Scientist: The target is a halobacterial output domain-containing protein: MTLHTTHRSSPVVPRIIELIAEADGVDPTSMTPPLADVVDPDALNELIEHGTDDADRTFEVRFSYRGYEVVVTDDGDVSLE

Our starting antibody Fv is: VH: QVQLTESGPGLVAPSQSLSITCTVSGFLLALYYIHWVRQPPGKGLEWLVVIDVDGNAEYNSALKSRLSISKDNSKSQVFLKMNSLQTDDTAMYYCARDGLKSYWGQGTTLTVSS VL: DIELTQSPATLSVTPGDSVSLSCRASQSVSNLLHWYQQKSHESPRLLIKYASTLMSGIPSRFSGSGSGTDFTLSINSVETEDFGMYFCQQVGSSSQTFGGGTKLEIK

Where does it sit?

Colleague: On an acidic, proline-rich surface. Target helices supply Val13, Pro14, Ile17, Glu18, Asp37 and Asp42, and loops add Asp27 to Pro34 and Asp40. Antibody residues carry a chain label and sequential numbering; the others are the target's. Every structure and effect on binding here is computed, not measured.

Scientist: Take heavy-chain aspartate 52 to glutamine and glycine 99 to glutamate, with light-chain leucine 32 to asparagine. The originals hydrogen-bond Thr29, bond to Asp37 through the backbone, and graze Thr32, respectively. Would this beat the start, our first reference?

Colleague: Probably not; it falls far short, with no reliable predicted placement. Glutamate beside Asp37 may be repelled.

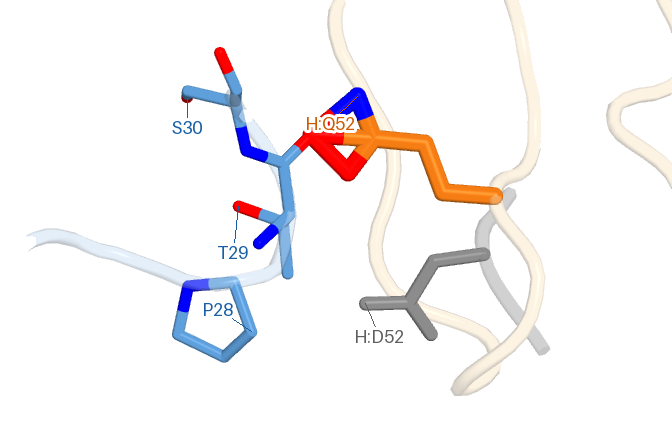
Heavy-chain aspartate 52 to glutamine near target Pro28, Thr29 and Ser30, with the old side chain gray, the new orange and the target blue. Only one of the repeated predictions is pictured each time, with dashes for its possible hydrogen bonds; the description keeps to bonds found in a majority of the models.

Scientist: Would heavy-chain tyrosine 33 to asparagine, with light-chain tyrosine 50 to phenylalanine and serine 94 to threonine, hurt binding? The tyrosines hydrogen-bond Pro28's backbone and Asp37; the serine brushes Ser30.

Colleague: Yes, it's predicted to hurt badly, leaving the docking uncertain. Both tyrosine hydroxyls go, perhaps removing anchors.

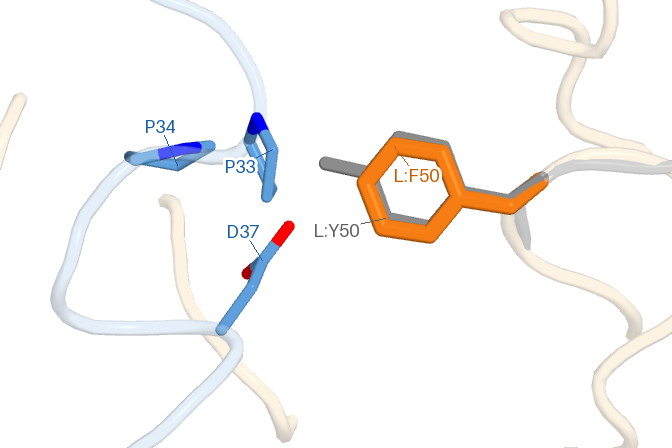
Light-chain tyrosine 50 to phenylalanine, overlaid on the reference pose near target Pro33 and Asp37.

Scientist: Consider heavy-chain leucine 31 to phenylalanine and aspartate 54 to phenylalanine, with light-chain leucine 32 to tyrosine. The first rests against Val13, Pro41, Asp42 and Asn45, the second sits near Glu18, and the third grazes Thr32. Improvement or liability?

Colleague: A predicted improvement, and our new reference. Heavy-chain Phe31 adds Pro11 and Pro14, heavy-chain Phe54 covers Pro14, Ile17, Glu18 and Pro28, and light-chain Tyr32 settles against Thr32. Trading charge repulsion for nonpolar packing plausibly helps, though the mutations share the credit.

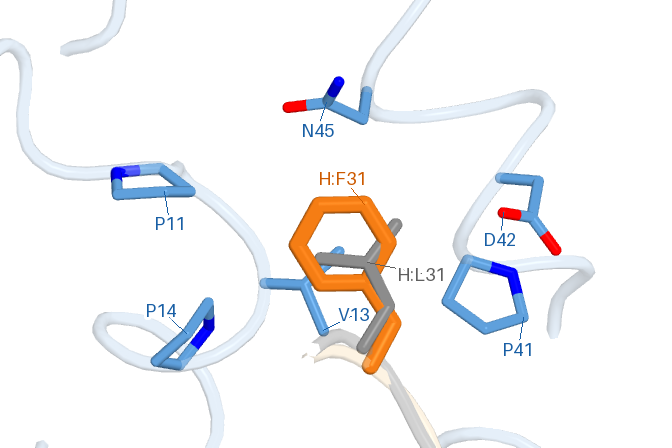
Heavy-chain leucine 31 to phenylalanine among target Pro11, Val13, Pro14 and Pro41.

Scientist: Do heavy-chain phenylalanine 27 to tyrosine, tyrosine 32 to phenylalanine and phenylalanine 54 to proline weaken or strengthen binding? The first skims Asp42, the second hydrogen-bonds it, and the third covers Ile17.

Colleague: Modelled binding weakens sharply, with no dependable pose. Losing a hydrogen-bond donor and a broad ring could both matter.

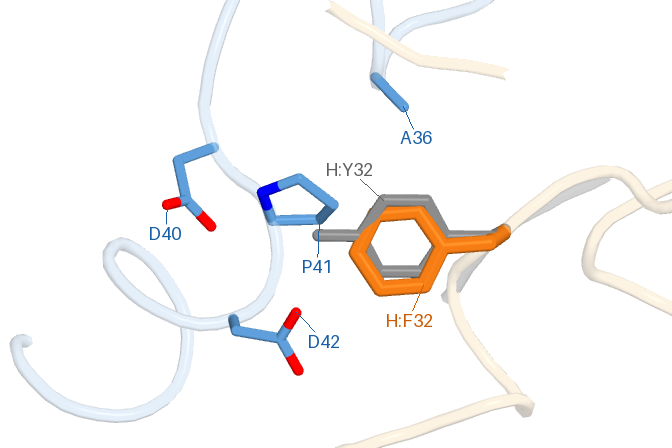
Heavy-chain tyrosine 32 to phenylalanine, overlaid on the reference pose near target Pro41 and Asp42.

Scientist: Would heavy-chain leucine 28 to serine, asparagine 56 to glycine and leucine 100 to isoleucine beat the reference? The leucines make backbone hydrogen bonds to Asp42 and Ala36; the asparagine brushes Thr29.

Colleague: Probably not; they're predicted about even, so the reference stays. Heavy-chain Ile100 loses Val38 and Asp40, but both backbone bonds survive, which may explain the tolerance.

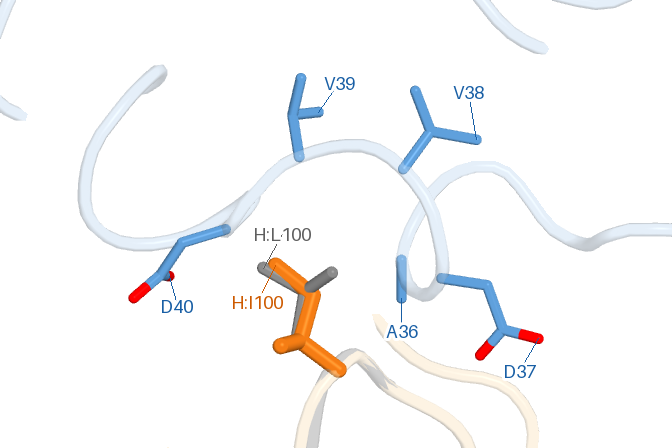
Heavy-chain leucine 100 to isoleucine beside target Ala36 through Asp40.

Scientist: Would heavy-chain phenylalanine 54 to tyrosine and aspartate 98 to glutamine, with light-chain lysine 49 to threonine, hurt? The ring covers Ile17 and Pro28, the aspartate touches Pro34 near Asp37, and the lysine salt-bridges Asp37.

Colleague: Yes, heavily, in the prediction. Heavy-chain Tyr54 hydrogen-bonds Glu18 and Pro14's backbone but leaves Ile17 and Pro28. The salt bridge goes too, and these losses apparently outweigh the new bonds and relieved repulsion.

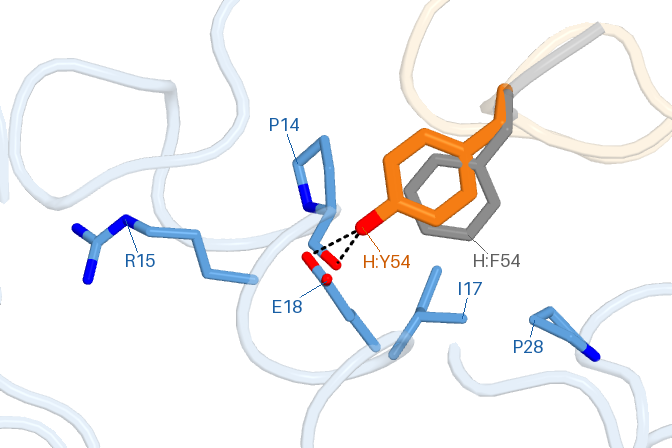
Heavy-chain phenylalanine 54 to tyrosine near target Pro14, Ile17, Glu18 and Pro28.

Scientist: Are heavy-chain glycine 99 to histidine, light-chain tyrosine 50 to histidine and light-chain valine 91 to glutamine a help or a liability? The first two hydrogen-bond Asp37, and the valine's backbone bonds to Thr32.

Colleague: A major predicted liability, without a trustworthy complex. Replacing glycine may crowd the approach to Asp37.

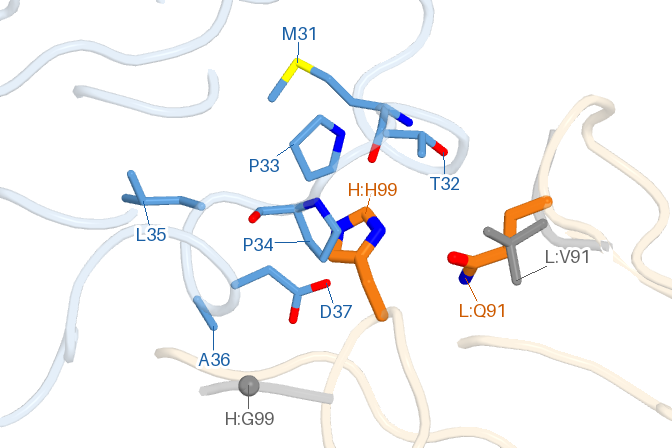
Heavy-chain glycine 99 to histidine and light-chain valine 91 to glutamine, overlaid on the reference pose along target Met31 through Asp37.

Scientist: What about heavy-chain phenylalanine 27 to aspartate and glycine 99 to aspartate, with light-chain tyrosine 32 to tryptophan? The originals meet Asp42, Asp37 and Thr32, respectively. Weaker or stronger?

Colleague: Much weaker by prediction, and the placement is unresolved. Acids facing acids probably repel, although every glycine replacement so far also adds bulk.

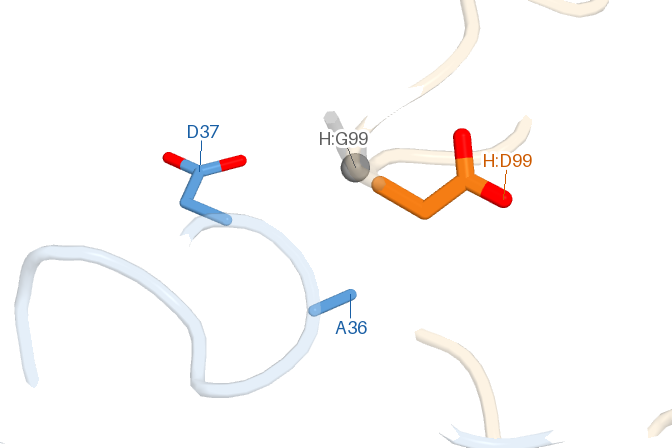
Heavy-chain glycine 99 to aspartate beside target Ala36 and Asp37.

Scientist: Would heavy-chain leucine 28 to serine, phenylalanine 31 to asparagine and phenylalanine 54 to aspartate outperform the reference? The leucine's backbone holds Asp42, and both rings touch Pro14.

Colleague: Probably not; it's computed to be far behind, with no convincing pose. That serine was tolerated earlier, so suspicion falls on making the nonpolar contacts polar.

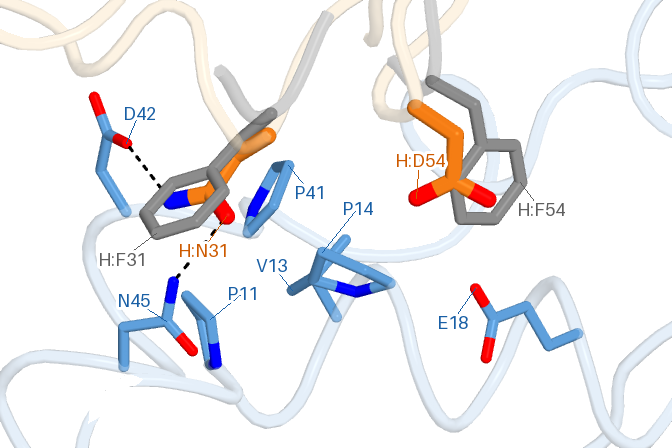
Heavy-chain phenylalanine 31 to asparagine and phenylalanine 54 to aspartate near target Val13, Pro14 and Glu18.

Scientist: Would heavy-chain leucine 28 to arginine, valine 53 to phenylalanine and asparagine 56 to threonine hurt? The leucine bonds to Asp42, the valine touches Pro14 and Ile17, and the asparagine grazes Thr29.

Colleague: Yes, the predicted cost is large. Heavy-chain Arg28 gains a salt bridge to Glu49, but heavy-chain Phe53 loses Pro14 and light-chain Val91 loses its Thr32 bond. The larger ring may shift the fit.

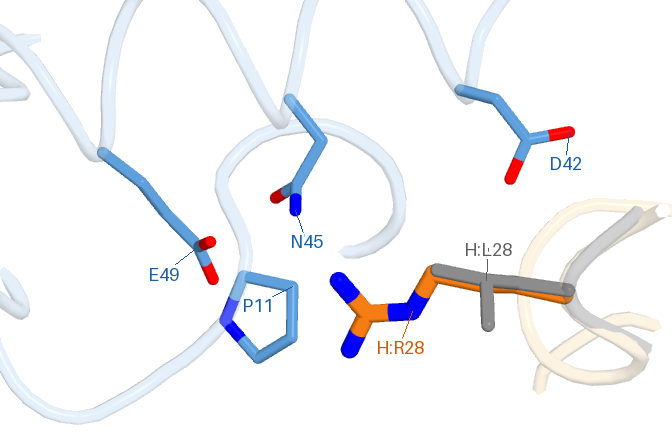
Heavy-chain leucine 28 to arginine near target Asp42, Asn45 and Glu49.

Scientist: Take heavy-chain alanine 30 to asparagine and aspartate 52 to tyrosine, with light-chain tyrosine 32 to lysine. The originals skim Pro14, hydrogen-bond Thr29 and lean on Thr32. Benefit or liability?

Colleague: A severe predicted liability, with the docking in doubt. A ring may not suit the short aspartate's place beside Thr29.

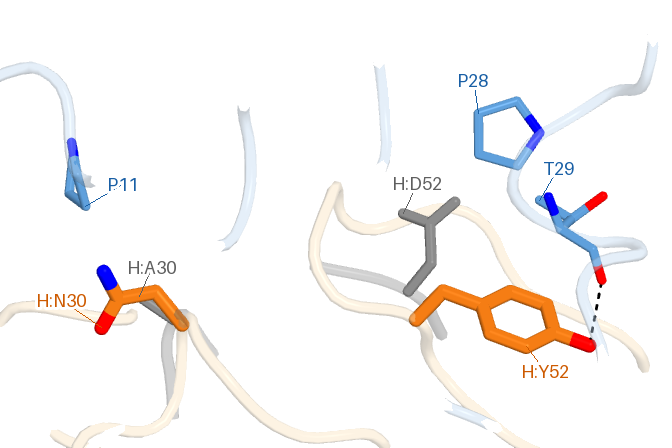
Heavy-chain aspartate 52 to tyrosine and alanine 30 to asparagine near target Pro11, Pro28 and Thr29.

Scientist: Do heavy-chain valine 50 to glutamine, aspartate 52 to glutamine and glutamate 58 to serine weaken or strengthen binding? All border Thr29, and the glutamate also sits near Asp27.

Colleague: They weaken it in the model. Heavy-chain Gln52 bonds to Thr29's backbone, the other two lose contact, and heavy-chain Tyr33 switches from Pro28 to Met31. That rearrangement seems to cost more than removing repulsion gains.

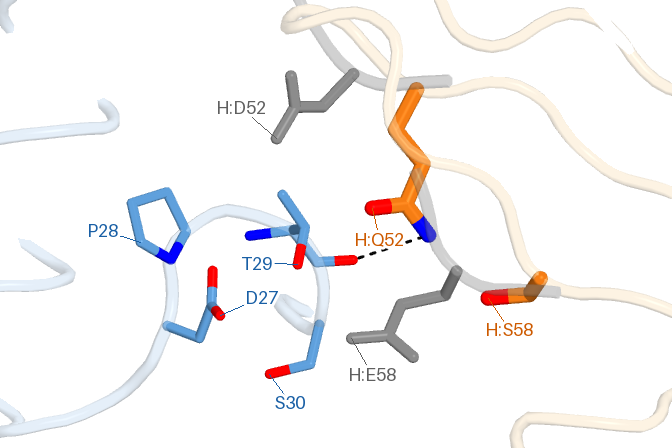
Heavy-chain aspartate 52 to glutamine and glutamate 58 to serine beside target Asp27 through Ser30.

Scientist: Would heavy-chain phenylalanine 31 to tyrosine, phenylalanine 54 to tryptophan and leucine 100 to tyrosine beat the reference? The rings flank Pro14, and the leucine lies along Asp37 to Asp40.

Colleague: Probably not; predicted binding drops steeply, and no pose is credible. Enlarging all three may overfill the interface.

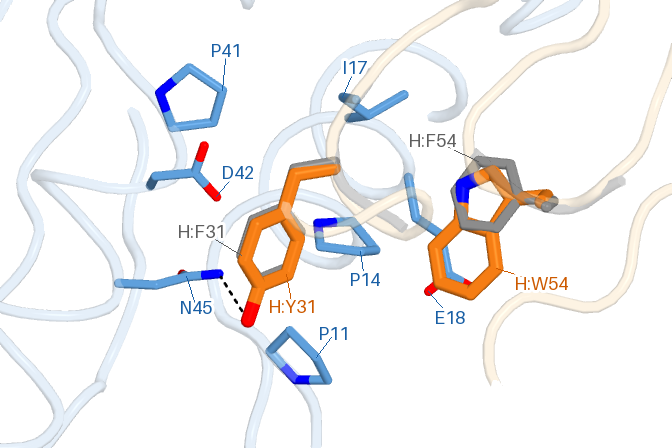
Heavy-chain phenylalanine 31 to tyrosine and phenylalanine 54 to tryptophan near target Pro14, Ile17 and Pro41.

Scientist: Would heavy-chain tyrosine 32 to leucine, valine 50 to threonine and glutamate 58 to arginine hurt? The tyrosine hydrogen-bonds Asp42, the valine brushes Thr29, and the glutamate faces Asp27.

Colleague: Yes, it's expected to hurt greatly. Heavy-chain Arg58 salt-bridges Asp27, but heavy-chain positions 28 and 32 both lose their bonds to Asp42, which appears to matter more.

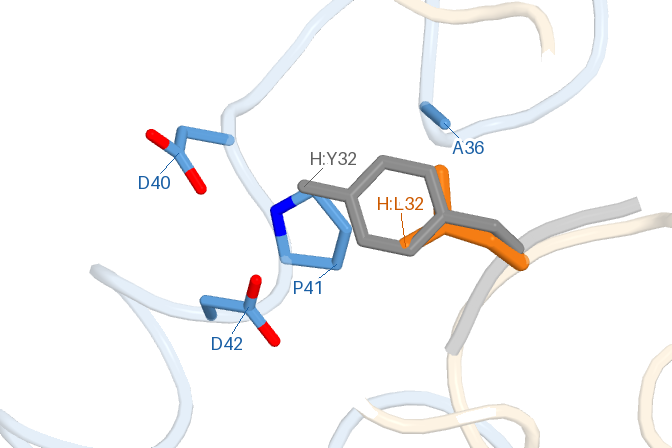
Heavy-chain tyrosine 32 to leucine near target Ala36, Pro41 and Asp42.

Scientist: Consider heavy-chain leucine 28 to isoleucine, phenylalanine 31 to valine and tyrosine 32 to arginine. The leucine and tyrosine bond to Asp42, while the phenylalanine spans Val13, Pro14 and Pro41. Improvement or liability?

Colleague: Predicted binding improves, making this the reference. Heavy-chain Arg32 salt-bridges Asp40 and Asp42, and heavy-chain Ile28 adds packing against Asp42, Asn45 and Glu46. Heavy-chain Val31 gives up Pro11 and Pro14 but keeps Val13 and Pro41. Matching the acidic pair's charge likely contributes, though no mutation is isolated.

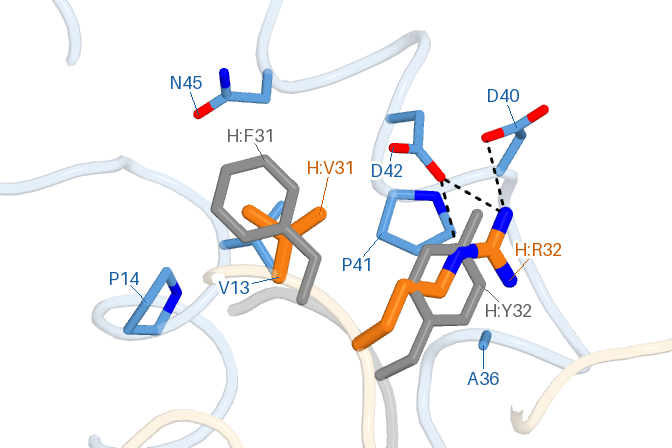
Heavy-chain phenylalanine 31 to valine and tyrosine 32 to arginine near target Val13, Asp40, Pro41 and Asp42.

Scientist: Do heavy-chain aspartate 52 to isoleucine and phenylalanine 54 to serine, with light-chain lysine 49 to tyrosine, weaken or strengthen it? The originals hold Thr29, the Ile17 patch and Asp37.

Colleague: They weaken predicted binding drastically, leaving no firm placement. Giving up a hydrogen bond, ring packing and a salt bridge together is probably too much.

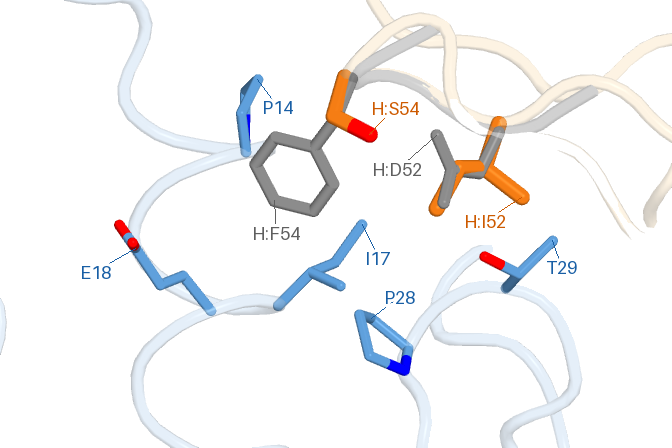
Heavy-chain phenylalanine 54 to serine and aspartate 52 to isoleucine, overlaid on the reference pose near target Ile17, Pro28 and Thr29.

Scientist: Would heavy-chain arginine 32 to tyrosine and valine 53 to isoleucine, with light-chain serine 94 to alanine, do better? The arginine pairs with Asp40 and Asp42, the valine touches Pro14 and Ile17, and the serine skims Ser30.

Colleague: Probably not; the prediction is far worse. Heavy-chain Ile53 adds Val13, but heavy-chain Tyr32 trades the salt bridges for a hydrogen bond to Asp40, and heavy-chain Ile28 loses Asn45 and Glu46. Those losses plausibly dominate.

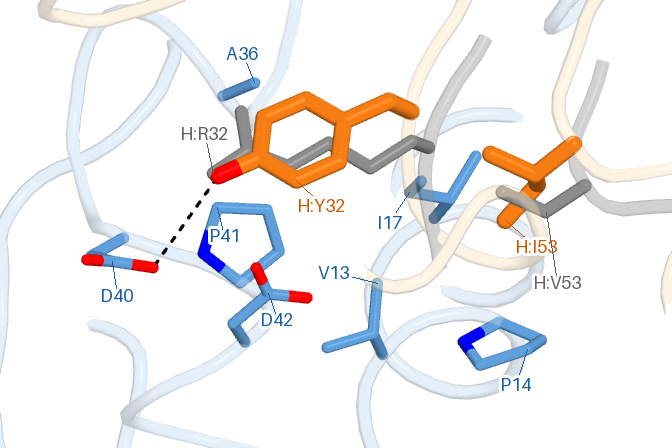
Heavy-chain arginine 32 to tyrosine and valine 53 to isoleucine near target Val13, Ile17, Asp40 and Asp42.

Scientist: Would heavy-chain arginine 32 to isoleucine and asparagine 56 to threonine, with light-chain tyrosine 50 to methionine, hurt? The originals salt-bridge Asp40 and Asp42, graze Thr29 and hydrogen-bond Asp37.

Colleague: Yes, it's predicted to hurt. Heavy-chain Ile32 keeps only Pro41, and light-chain Met50 leaves Asp37. Heavy-chain Arg97 picks up Asp42, perhaps compensating partly.

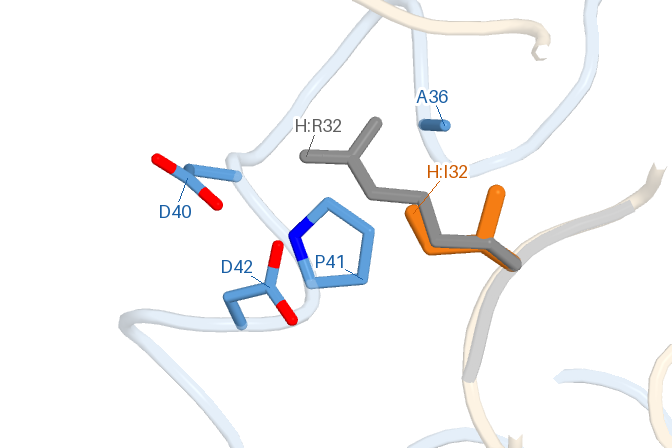
Heavy-chain arginine 32 to isoleucine near target Asp40, Pro41 and Asp42.

Scientist: Which design comes out best?

Colleague: The one with heavy-chain Ile28, Val31, Arg32 and Phe54 and light-chain Tyr32. It has a confidently modelled interface and is predicted to bind far better than the start: VH: QVQLTESGPGLVAPSQSLSITCTVSGFILAVRYIHWVRQPPGKGLEWLVVIDVFGNAEYNSALKSRLSISKDNSKSQVFLKMNSLQTDDTAMYYCARDGLKSYWGQGTTLTVSS VL: DIELTQSPATLSVTPGDSVSLSCRASQSVSNYLHWYQQKSHESPRLLIKYASTLMSGIPSRFSGSGSGTDFTLSINSVETEDFGMYFCQQVGSSSQTFGGGTKLEIK

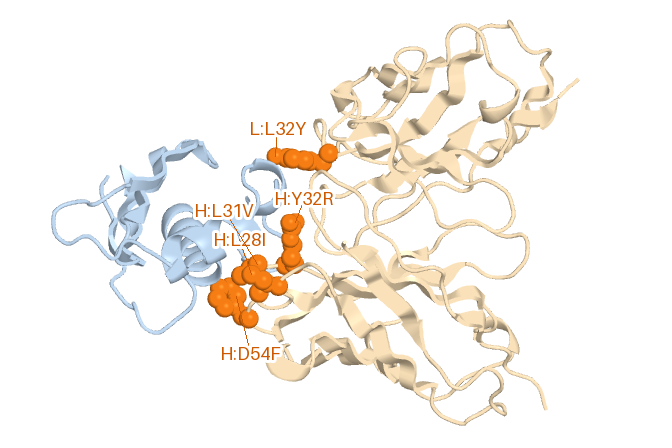
The final complex, with the target pale blue, the antibody pale orange and side chains differing from the start as orange spheres.

Scientist: So what does this target want?

Colleague: The predictions favor positive charge and hydrogen-bond donors at its central acids: heavy-chain Arg32 for Asp40 and Asp42, and light-chain Lys49 and Tyr50 for Asp37. They favor nonpolar side chains at heavy-chain 28, 31, 53 and 54, especially phenylalanine over Pro14, Ile17 and Pro28. Heavy-chain Tyr33 and Asp52 hold the Pro28–Thr29 loop, with light-chain Tyr32 against Thr32.

Since mutations come in groups, individual roles remain inferences. The predictions argue against replacing heavy-chain Gly99, adding acids near target acids, making the nonpolar contacts polar or oversized, and gaining peripheral salt bridges at the expense of central contacts.